# Designing a minibinder against a VanZ family protein

Target, a VanZ family protein from Shimia: MPLPKFTMPFLNRHRSVDAATLGLAALIAWLTLTPVSGPPPALSHIDKVYHLIAFGTLILPCALFSRERLTWFMVSALIFAGAIELIQPYVGRSGEWLDFVADGVGIGLGAWVGRAIHRITR

Starting binder: SPKSYYVKAAKFAALIAFLLTLIIKLYEDDAKENGEEDDEDKKKFIERLRRLREDFVPEFFDSVEKVAEEDPEAAEPLLIVLRFLQSLQ

Predicted starting complex, target first:
Amino acid sequence: MPLPKFTMPFLNRHRSVDAATLGLAALIAWLTLTPVSGPPPALSHIDKVYHLIAFGTLILPCALFSRERLTWFMVSALIFAGAIELIQPYVGRSGEWLDFVADGVGIGLGAWVGRAIHRITR
Amino acid sequence: SPKSYYVKAAKFAALIAFLLTLIIKLYEDDAKENGEEDDEDKKKFIERLRRLREDFVPEFFDSVEKVAEEDPEAAEPLLIVLRFLQSLQ
């Protein structure tokens, strides 16, 4: 059954956003759950910045191109962030509650940035 | 330790490069889907994103080279991301 007439632009957009978000989630999981050699540095605040920016990137495709689903994606991203922080002790990394706070702030800031960019571009 | 900072910086650079590549593609696809390929404002915005990626990619490459010299095992996944991004150019 050919379906080109039923492939609406917003459906393709949603699939593209889903693929981009899944790619970012997979990359974030890979980067956060692989071991890092050596002890944590004394300046661990830079790790909070990395967590904040990483989870901000995760929400950006939805915030830019699929805004009607944004709340659902933010809740899902928070669950994902929580899962990553709970898994980290099992792969030789410390899980910190402040890392989860940074993840949540990043998701919120990413959503806000996406809203701002959306207003500027349309 | 310096090794830890280099690896974390390279991971961050990989994430940003990956994000920029995905966002550029999404805007290009959106313009094509809506018949806006000739919209001057949209073309300029997409070009600005491409320039930002072009300015950023050398820093990512330099970060990966430094990691590869100091910790080749940590560099392997970063090299995979780098090769993937280069294939999309």
């Amino acid at each position: 059954m050919p379906l080109p007439k039923f492939t609406m632009p917003f459906l393709n957009r949603h699939r593209s956003v889903d693929a981009a978000t899944l790619g970012l989630a997979a990359l974030i999981a890979w980067l956060t759950l692989t071991p890092v050699s050596g002890p944590p540095p004394a300046l661990s605040h830079i790790d909070k910045v990395y967590h904040l920016i990483a989870f901000g990137t995760l929400i950006l495709p939805c915030a830019l191109f699929s805004r009607e689903r944004l709340t659902w994606f933010m809740v899902s991203a928070l669950i994902f962030a929580g899962a990553i922080e709970l898994i980290q002790p099992y792969v030789g990394r410390s899980g910190e509650w402040l890392d989860f706070v940074a993840d949540g702030v990043g998701i919120g800031l990413g959503a806000w940035v996406g809203r701002a960019i959306h207003r500027i571009t349309r | 330790s310096p090794k830890s900072y280099y690896v974390k910086a390279a991971k961050f650079a990989a994430l940003i490069a990956f994000l920029l590549t995905l966002i550029i593609k999404l805007y290009e696809d959106d313009a094509k889907e809506n018949g806006e390929e000739d919209d001057e404002d949209k073309k300029k915005f997409i070009e600005r994103l491409r320039r930002l990626r072009e300015d950023f990619v050398p820093e990512f490459f330099d970060s990966v080279e430094k990691v590869a010299e100091e910790d080749p095992e940590a560099a392997e996944p970063l090299l995979i991301v780098l090769r993937f991004l280069q294939s999309l150019q």

The complexes described here were modelled, so every structure and binding outcome is a prediction rather than a measurement.

## The first helix and its flanking contacts

Round 1 changed the binder's K11 to alanine (K11A), and the modelled interaction became much weaker. This first-helix lysine had packed against target L31 and hydrogen-bonded to its backbone and to target T34. With alanine, the binder could not be placed reliably. Lysine offers a greasy stem and a polar tip, which probably outweighed its closeness to the like-charged target R93. The starting binder remained the working design.

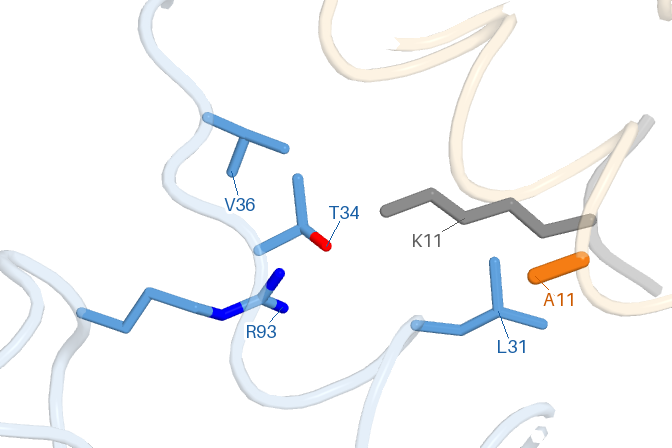
K11A is shown near target L31, T34, V36 and R93, with the old side chain gray, the new one orange and target residues blue. Throughout, dashed lines are the polar contacts of just the one model drawn; a bond that most other predictions lack is treated as absent in the text.

Round 2 made L26V/D71G, which greatly weakened the modelled interaction. Binder L26 had rested against target S16 and F65, while D71, in a binder loop, had hydrogen-bonded to target S37. The variant had no trustworthy docked position. Valine has less reach than leucine and glycine has no side chain to bond with, so either change could have been responsible. Both were dropped.

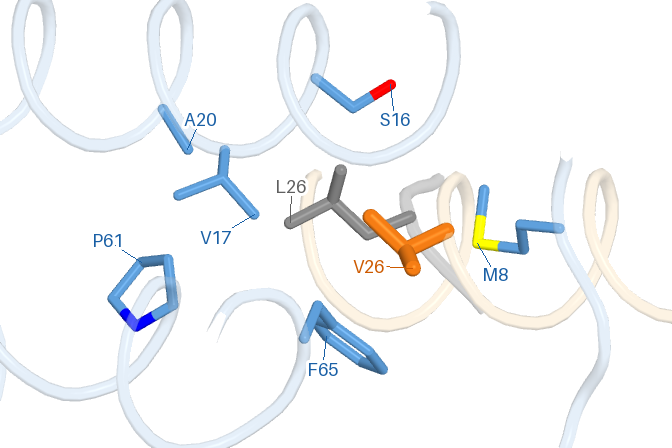
L26V is shown with target S16, A20, P61 and F65.

With Y5N/I16Y in round 3, the modelled interaction got weaker. Neither first-helix position had been a firm contact. The new N5 only grazed target I46, and Y16 lost the isoleucine's faint contact with target I53 and T57. Elsewhere, binder L15 left target L27, and binder E33 left target P9. The helix may have settled differently, and the pair was discarded.

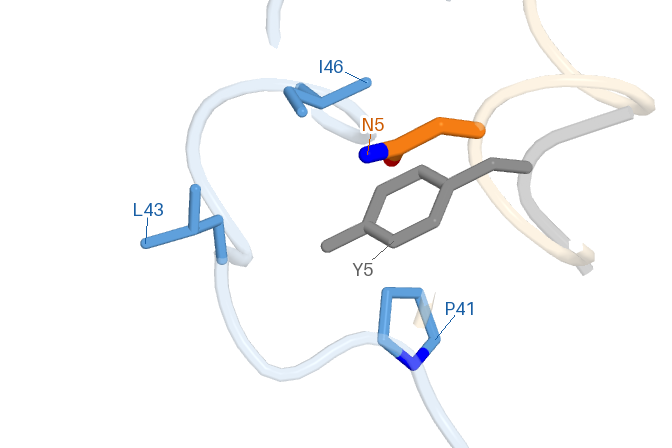
Y5N is shown beside target P41, L43 and I46.

Round 4 took K42L/F45I to the second helix and gave a far weaker modelled interaction. Binder K42 had been near the similarly charged target R122, and binder F45 had packed on target T121. No dependable complex emerged. Any relief from charge repulsion was evidently insufficient, perhaps because the aromatic ring had supported the contact or the binder's fold. The working design stayed as it was.

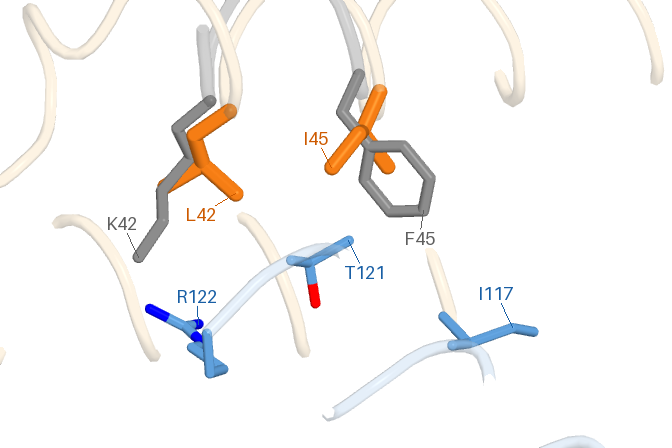
K42L/F45I is shown with target I117, T121 and R122.

In round 5, F18M/L78E weakened the modelled interaction severely. Binder F18 had lain across target G23, L24 and L27, where the glycine leaves room for a broad ring. Binder L78, in the third helix, had only brushed target L31. The variant's position on the target was uncertain. Losing the ring or placing a charge near a greasy surface could each explain this, and neither change was kept.

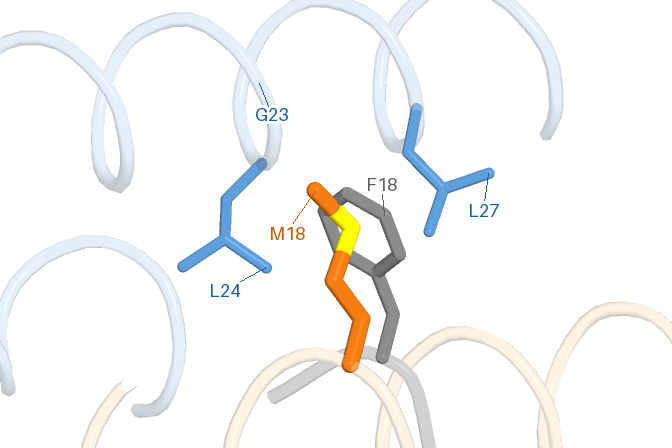
F18M is shown against target G23, L24 and L27.

## The target's proline-rich loop and the W30 patch

Round 6 introduced S4Y/K8I near the binder's N-terminus, and the modelled interaction got stronger. S4 had hardly reached the target, whereas Y4 packed on target V36, P40, P41, I46 and D47 and hydrogen-bonded to D47. I8 exchanged the lysine's salt bridge to target D47, and its packing on D47 and Y50, for contact with I46. Binder K11 and L15 now reached target Y50, and L15 gained L31 while losing T57.

Aromatic rings sit well against prolines, and the added nonpolar contact plausibly more than repaid the salt bridge. The two changes were never separated, and they entered the working design together.

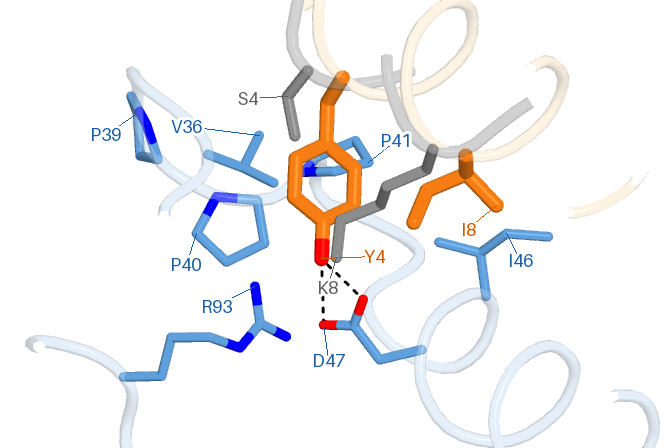
S4Y/K8I is shown among target V36, P40, P41, I46 and D47.

A much weaker modelled interaction followed Y27R/P77F in round 7. Binder Y27 had packed on target F65, and binder P77, in the third helix, on target W30 and T34. The variant could not be docked with confidence. Arginine brought charge to an aromatic contact, and phenylalanine may have been too bulky for the proline's place. Both were left behind.

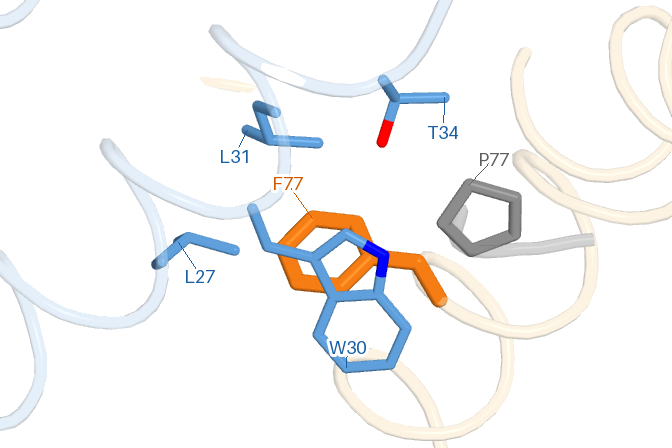
P77F is shown with target L27, W30, L31 and T34, the variant overlaid on the earlier design's pose.

Round 8 made the single change I80V, strengthening the modelled interaction. Both side chains packed on target W30 from the third helix, and the only other difference was that binder Y4 stopped packing on target D47. The contacts do not explain the gain, although the smaller valine may have fitted the tryptophan more comfortably. V80 was carried forward.

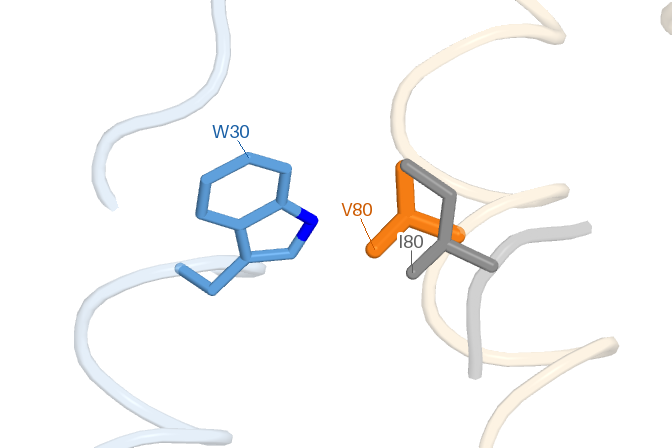
I80V is shown beside target W30.

## The hydrophobic face of the first helix

Round 9 tried L15V/D71S, and the modelled interaction weakened. Binder L15 had spanned target L27, L31, Y50 and A54, but valine reached just A54 and T57. S71 lost the aspartate's hydrogen bond to target S37, and binder Y4 shifted from target P41 to G38, P39 and L43. Valine was probably too short to fill this central site, though the lost bond may also have mattered. The pair was set aside.

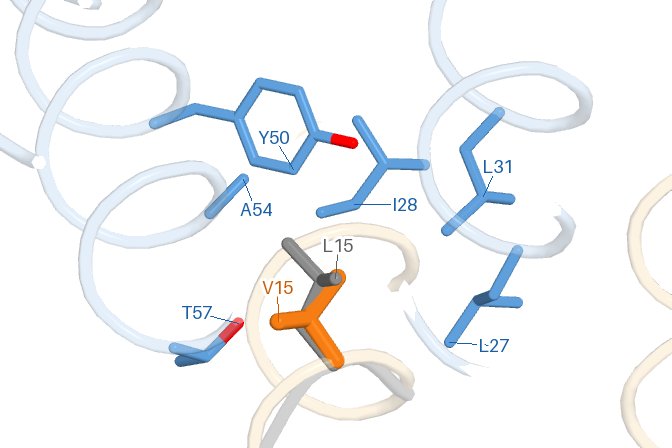
L15V is shown among target L27, L31, Y50, A54 and T57.

K11Y/D30H, in round 10, left the modelled interaction far weaker. Binder K11 had bonded to the backbone of target L31 and packed on L31 and Y50, while binder D30 had lain against target F65. No reliable arrangement was found for the variant. As in round 1, replacing the lysine accompanied a large loss, suggesting that a rigid ring could not mimic it, but D30H may have shared the blame. Neither was retained.

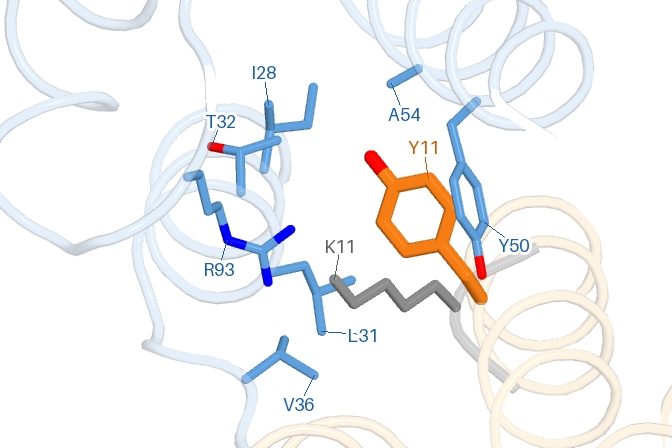
K11Y is shown with target L31, V36, Y50 and R93.

In round 11, Y4P/L19V caused a large drop in the strength of the modelled interaction. Binder P4 kept the tyrosine's contact with target P40 but lost P41. Binder V19 still touched target L24 and T57 but fell short of L60. Binder Y5 picked up target L43, apparently to little benefit. Both smaller side chains covered less of the target, a likely cause of the loss, and the working design kept Y4 and L19.

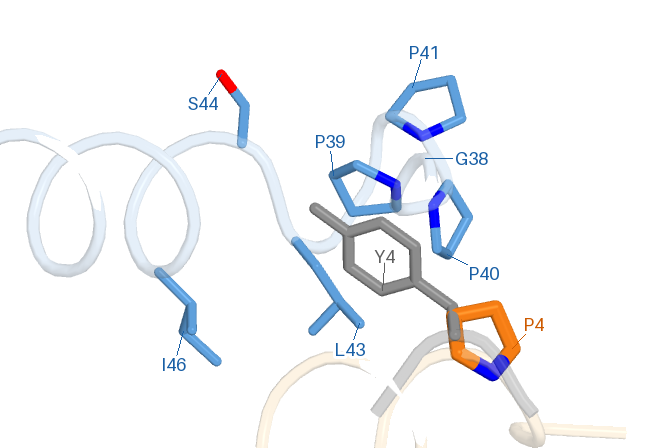
Y4P is shown near target P39, P40, P41 and L43.

Round 12 made L15I/I23L, and the modelled interaction grew stronger. Binder I15 preserved the leucine's contacts with target L27, L31, Y50 and A54 and added T57. Binder L23 packed on target L64, where isoleucine had only skimmed L64 and F65. Leucine and isoleucine are the same size but branch differently, so the gain probably came from shape at one or both sites. Both joined the working design.

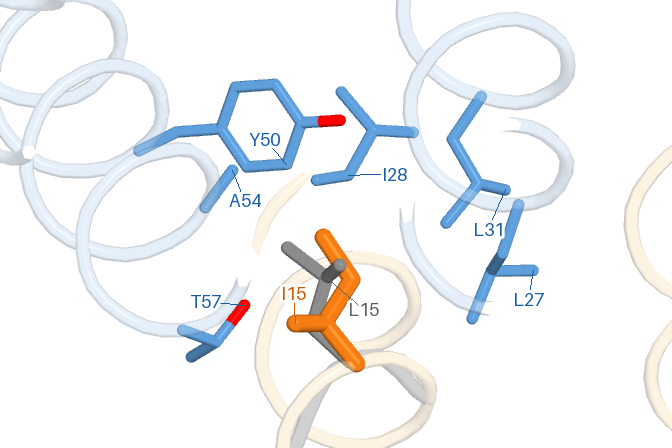
L15I is shown among target L27, L31, Y50, A54 and T57.

After F12I/I16L in round 13, the modelled interaction was essentially unchanged. Binder I12 kept the phenylalanine's contact with target I53 and added Y50, and binder L16 now packed on I53 too. Binder Y4 gained target V36, binder Y27 and D30 met target F6, and D30 left F65. This patch seemed to accept different nonpolar shapes without rewarding the extra contact, and the pair was not adopted.

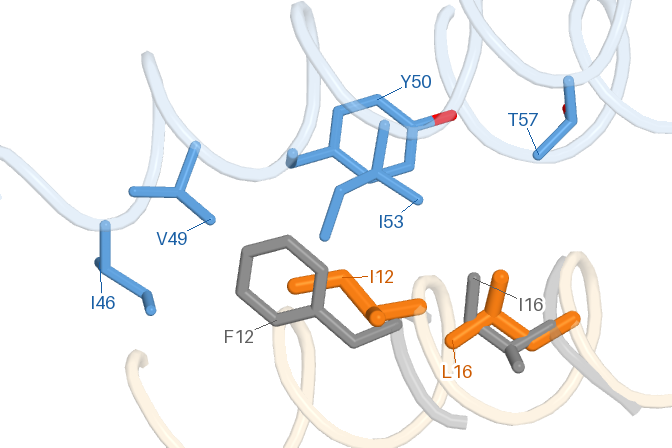
F12I/I16L is shown with target Y50, I53 and T57.

## Around target L27, I53 and F65

Round 14 combined F18V/V81Y, and the modelled interaction weakened sharply. Binder V18 held target L27 but lost G23 and L24. In the third helix, Y81 extended the valine's contact with target L27 to W30 and L31, hydrogen-bonding to both their backbones and to T34. Binder Y4 also regained target D47. More contacts thus did not ensure a better prediction. Losing F18, as in round 5, was a plausible cause, though the large tyrosine might have strained the fit. Both changes were rejected.

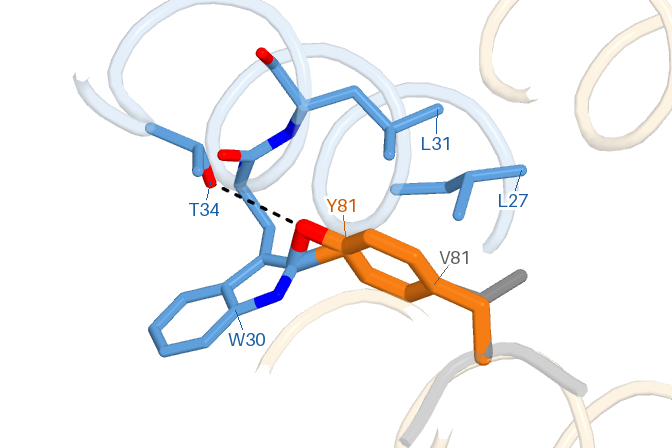
V81Y is shown against target L27, W30, L31 and T34.

I16N, in round 15, left the modelled interaction about as strong as before. Like isoleucine, the binder's asparagine made only glancing contact with target I53 and T57. Farther away, binder Y27 and D30 met target F6, and D30 left F65 while bonding to the backbone of target T7. Tolerance of a polar residue suggested that position 16 contributed little to the interface. The working design kept I16.

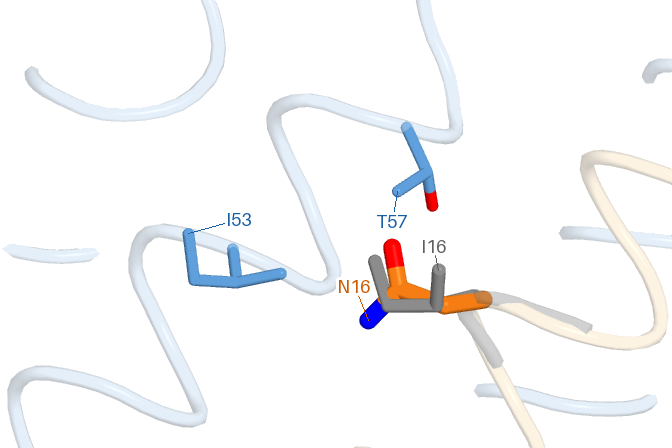
I16N is shown near target I53 and T57.

Round 16 made Y27I, and the modelled interaction became far weaker. Binder Y27 had covered target L64 and F65, whereas isoleucine touched only F65. Binder I15 also lost target L27, and the backbone of binder P77 lost a hydrogen bond to target W30. New contacts from binder Y4 to target V36 and D47 did not compensate. Together with round 7, this suggested that the broad ring helped seat the whole binder, and Y27 stayed.

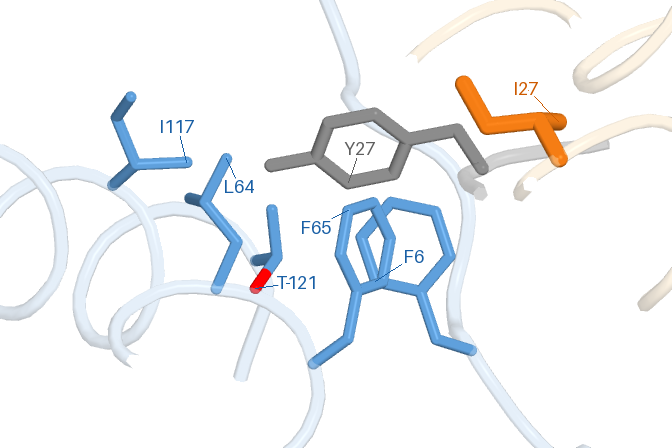
Y27I is shown with target F6, L64 and F65.

## The whole interface

The best design came from round 12 and carried S4Y/K8I/L15I/I23L/I80V. Its modelled interaction was much stronger than the starting binder's, and its interface was confidently predicted.

Final binder: SPKYYYVIAAKFAAIIAFLLTLLIKLYEDDAKENGEEDDEDKKKFIERLRRLREDFVPEFFDSVEKVAEEDPEAAEPLLVVLRFLQSLQ

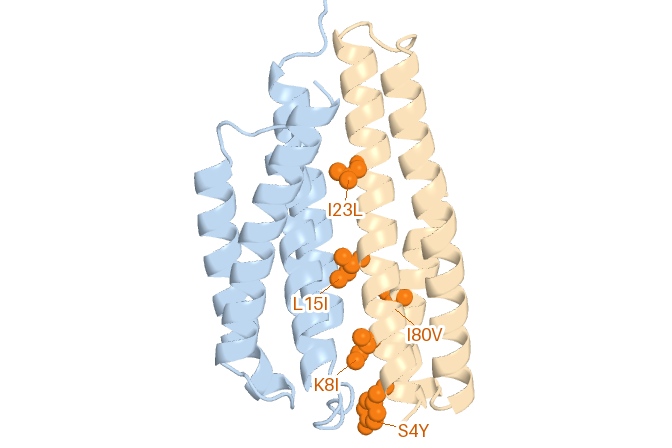
The final complex is shown with the target pale blue, the binder pale orange and side chains that differ from the start as orange spheres.

The predictions favored a long, largely hydrophobic first helix. Near its N-terminus, binder Y4 and I8 together suited the target's proline-rich loop and I46. At its center, they favored isoleucine at 15 between target L27, L31 and Y50, phenylalanine at 18 over target G23, and leucines at 19, 23 and 26 along the surface from target L24 to F65. The third helix covered target W30 with compact side chains, P77 and V80.

Single changes gave the clearest guidance: a lysine at binder position 11 to reach the backbone of target L31, a tyrosine at 27 against target L64 and F65, and valine over isoleucine at 80. Positions 12 and 16 were more forgiving, though tyrosine at 16 appeared in a weaker variant.

The predictions disfavored replacing K11 or Y27 and, on the less certain evidence of paired changes, shrinking positions 4, 15, 18, 19, 26 or 45 or adding bulk at 77 or 81. Overall, they favored well-fitting nonpolar side chains, and extra hydrogen bonds or fewer like charges were not enough on their own.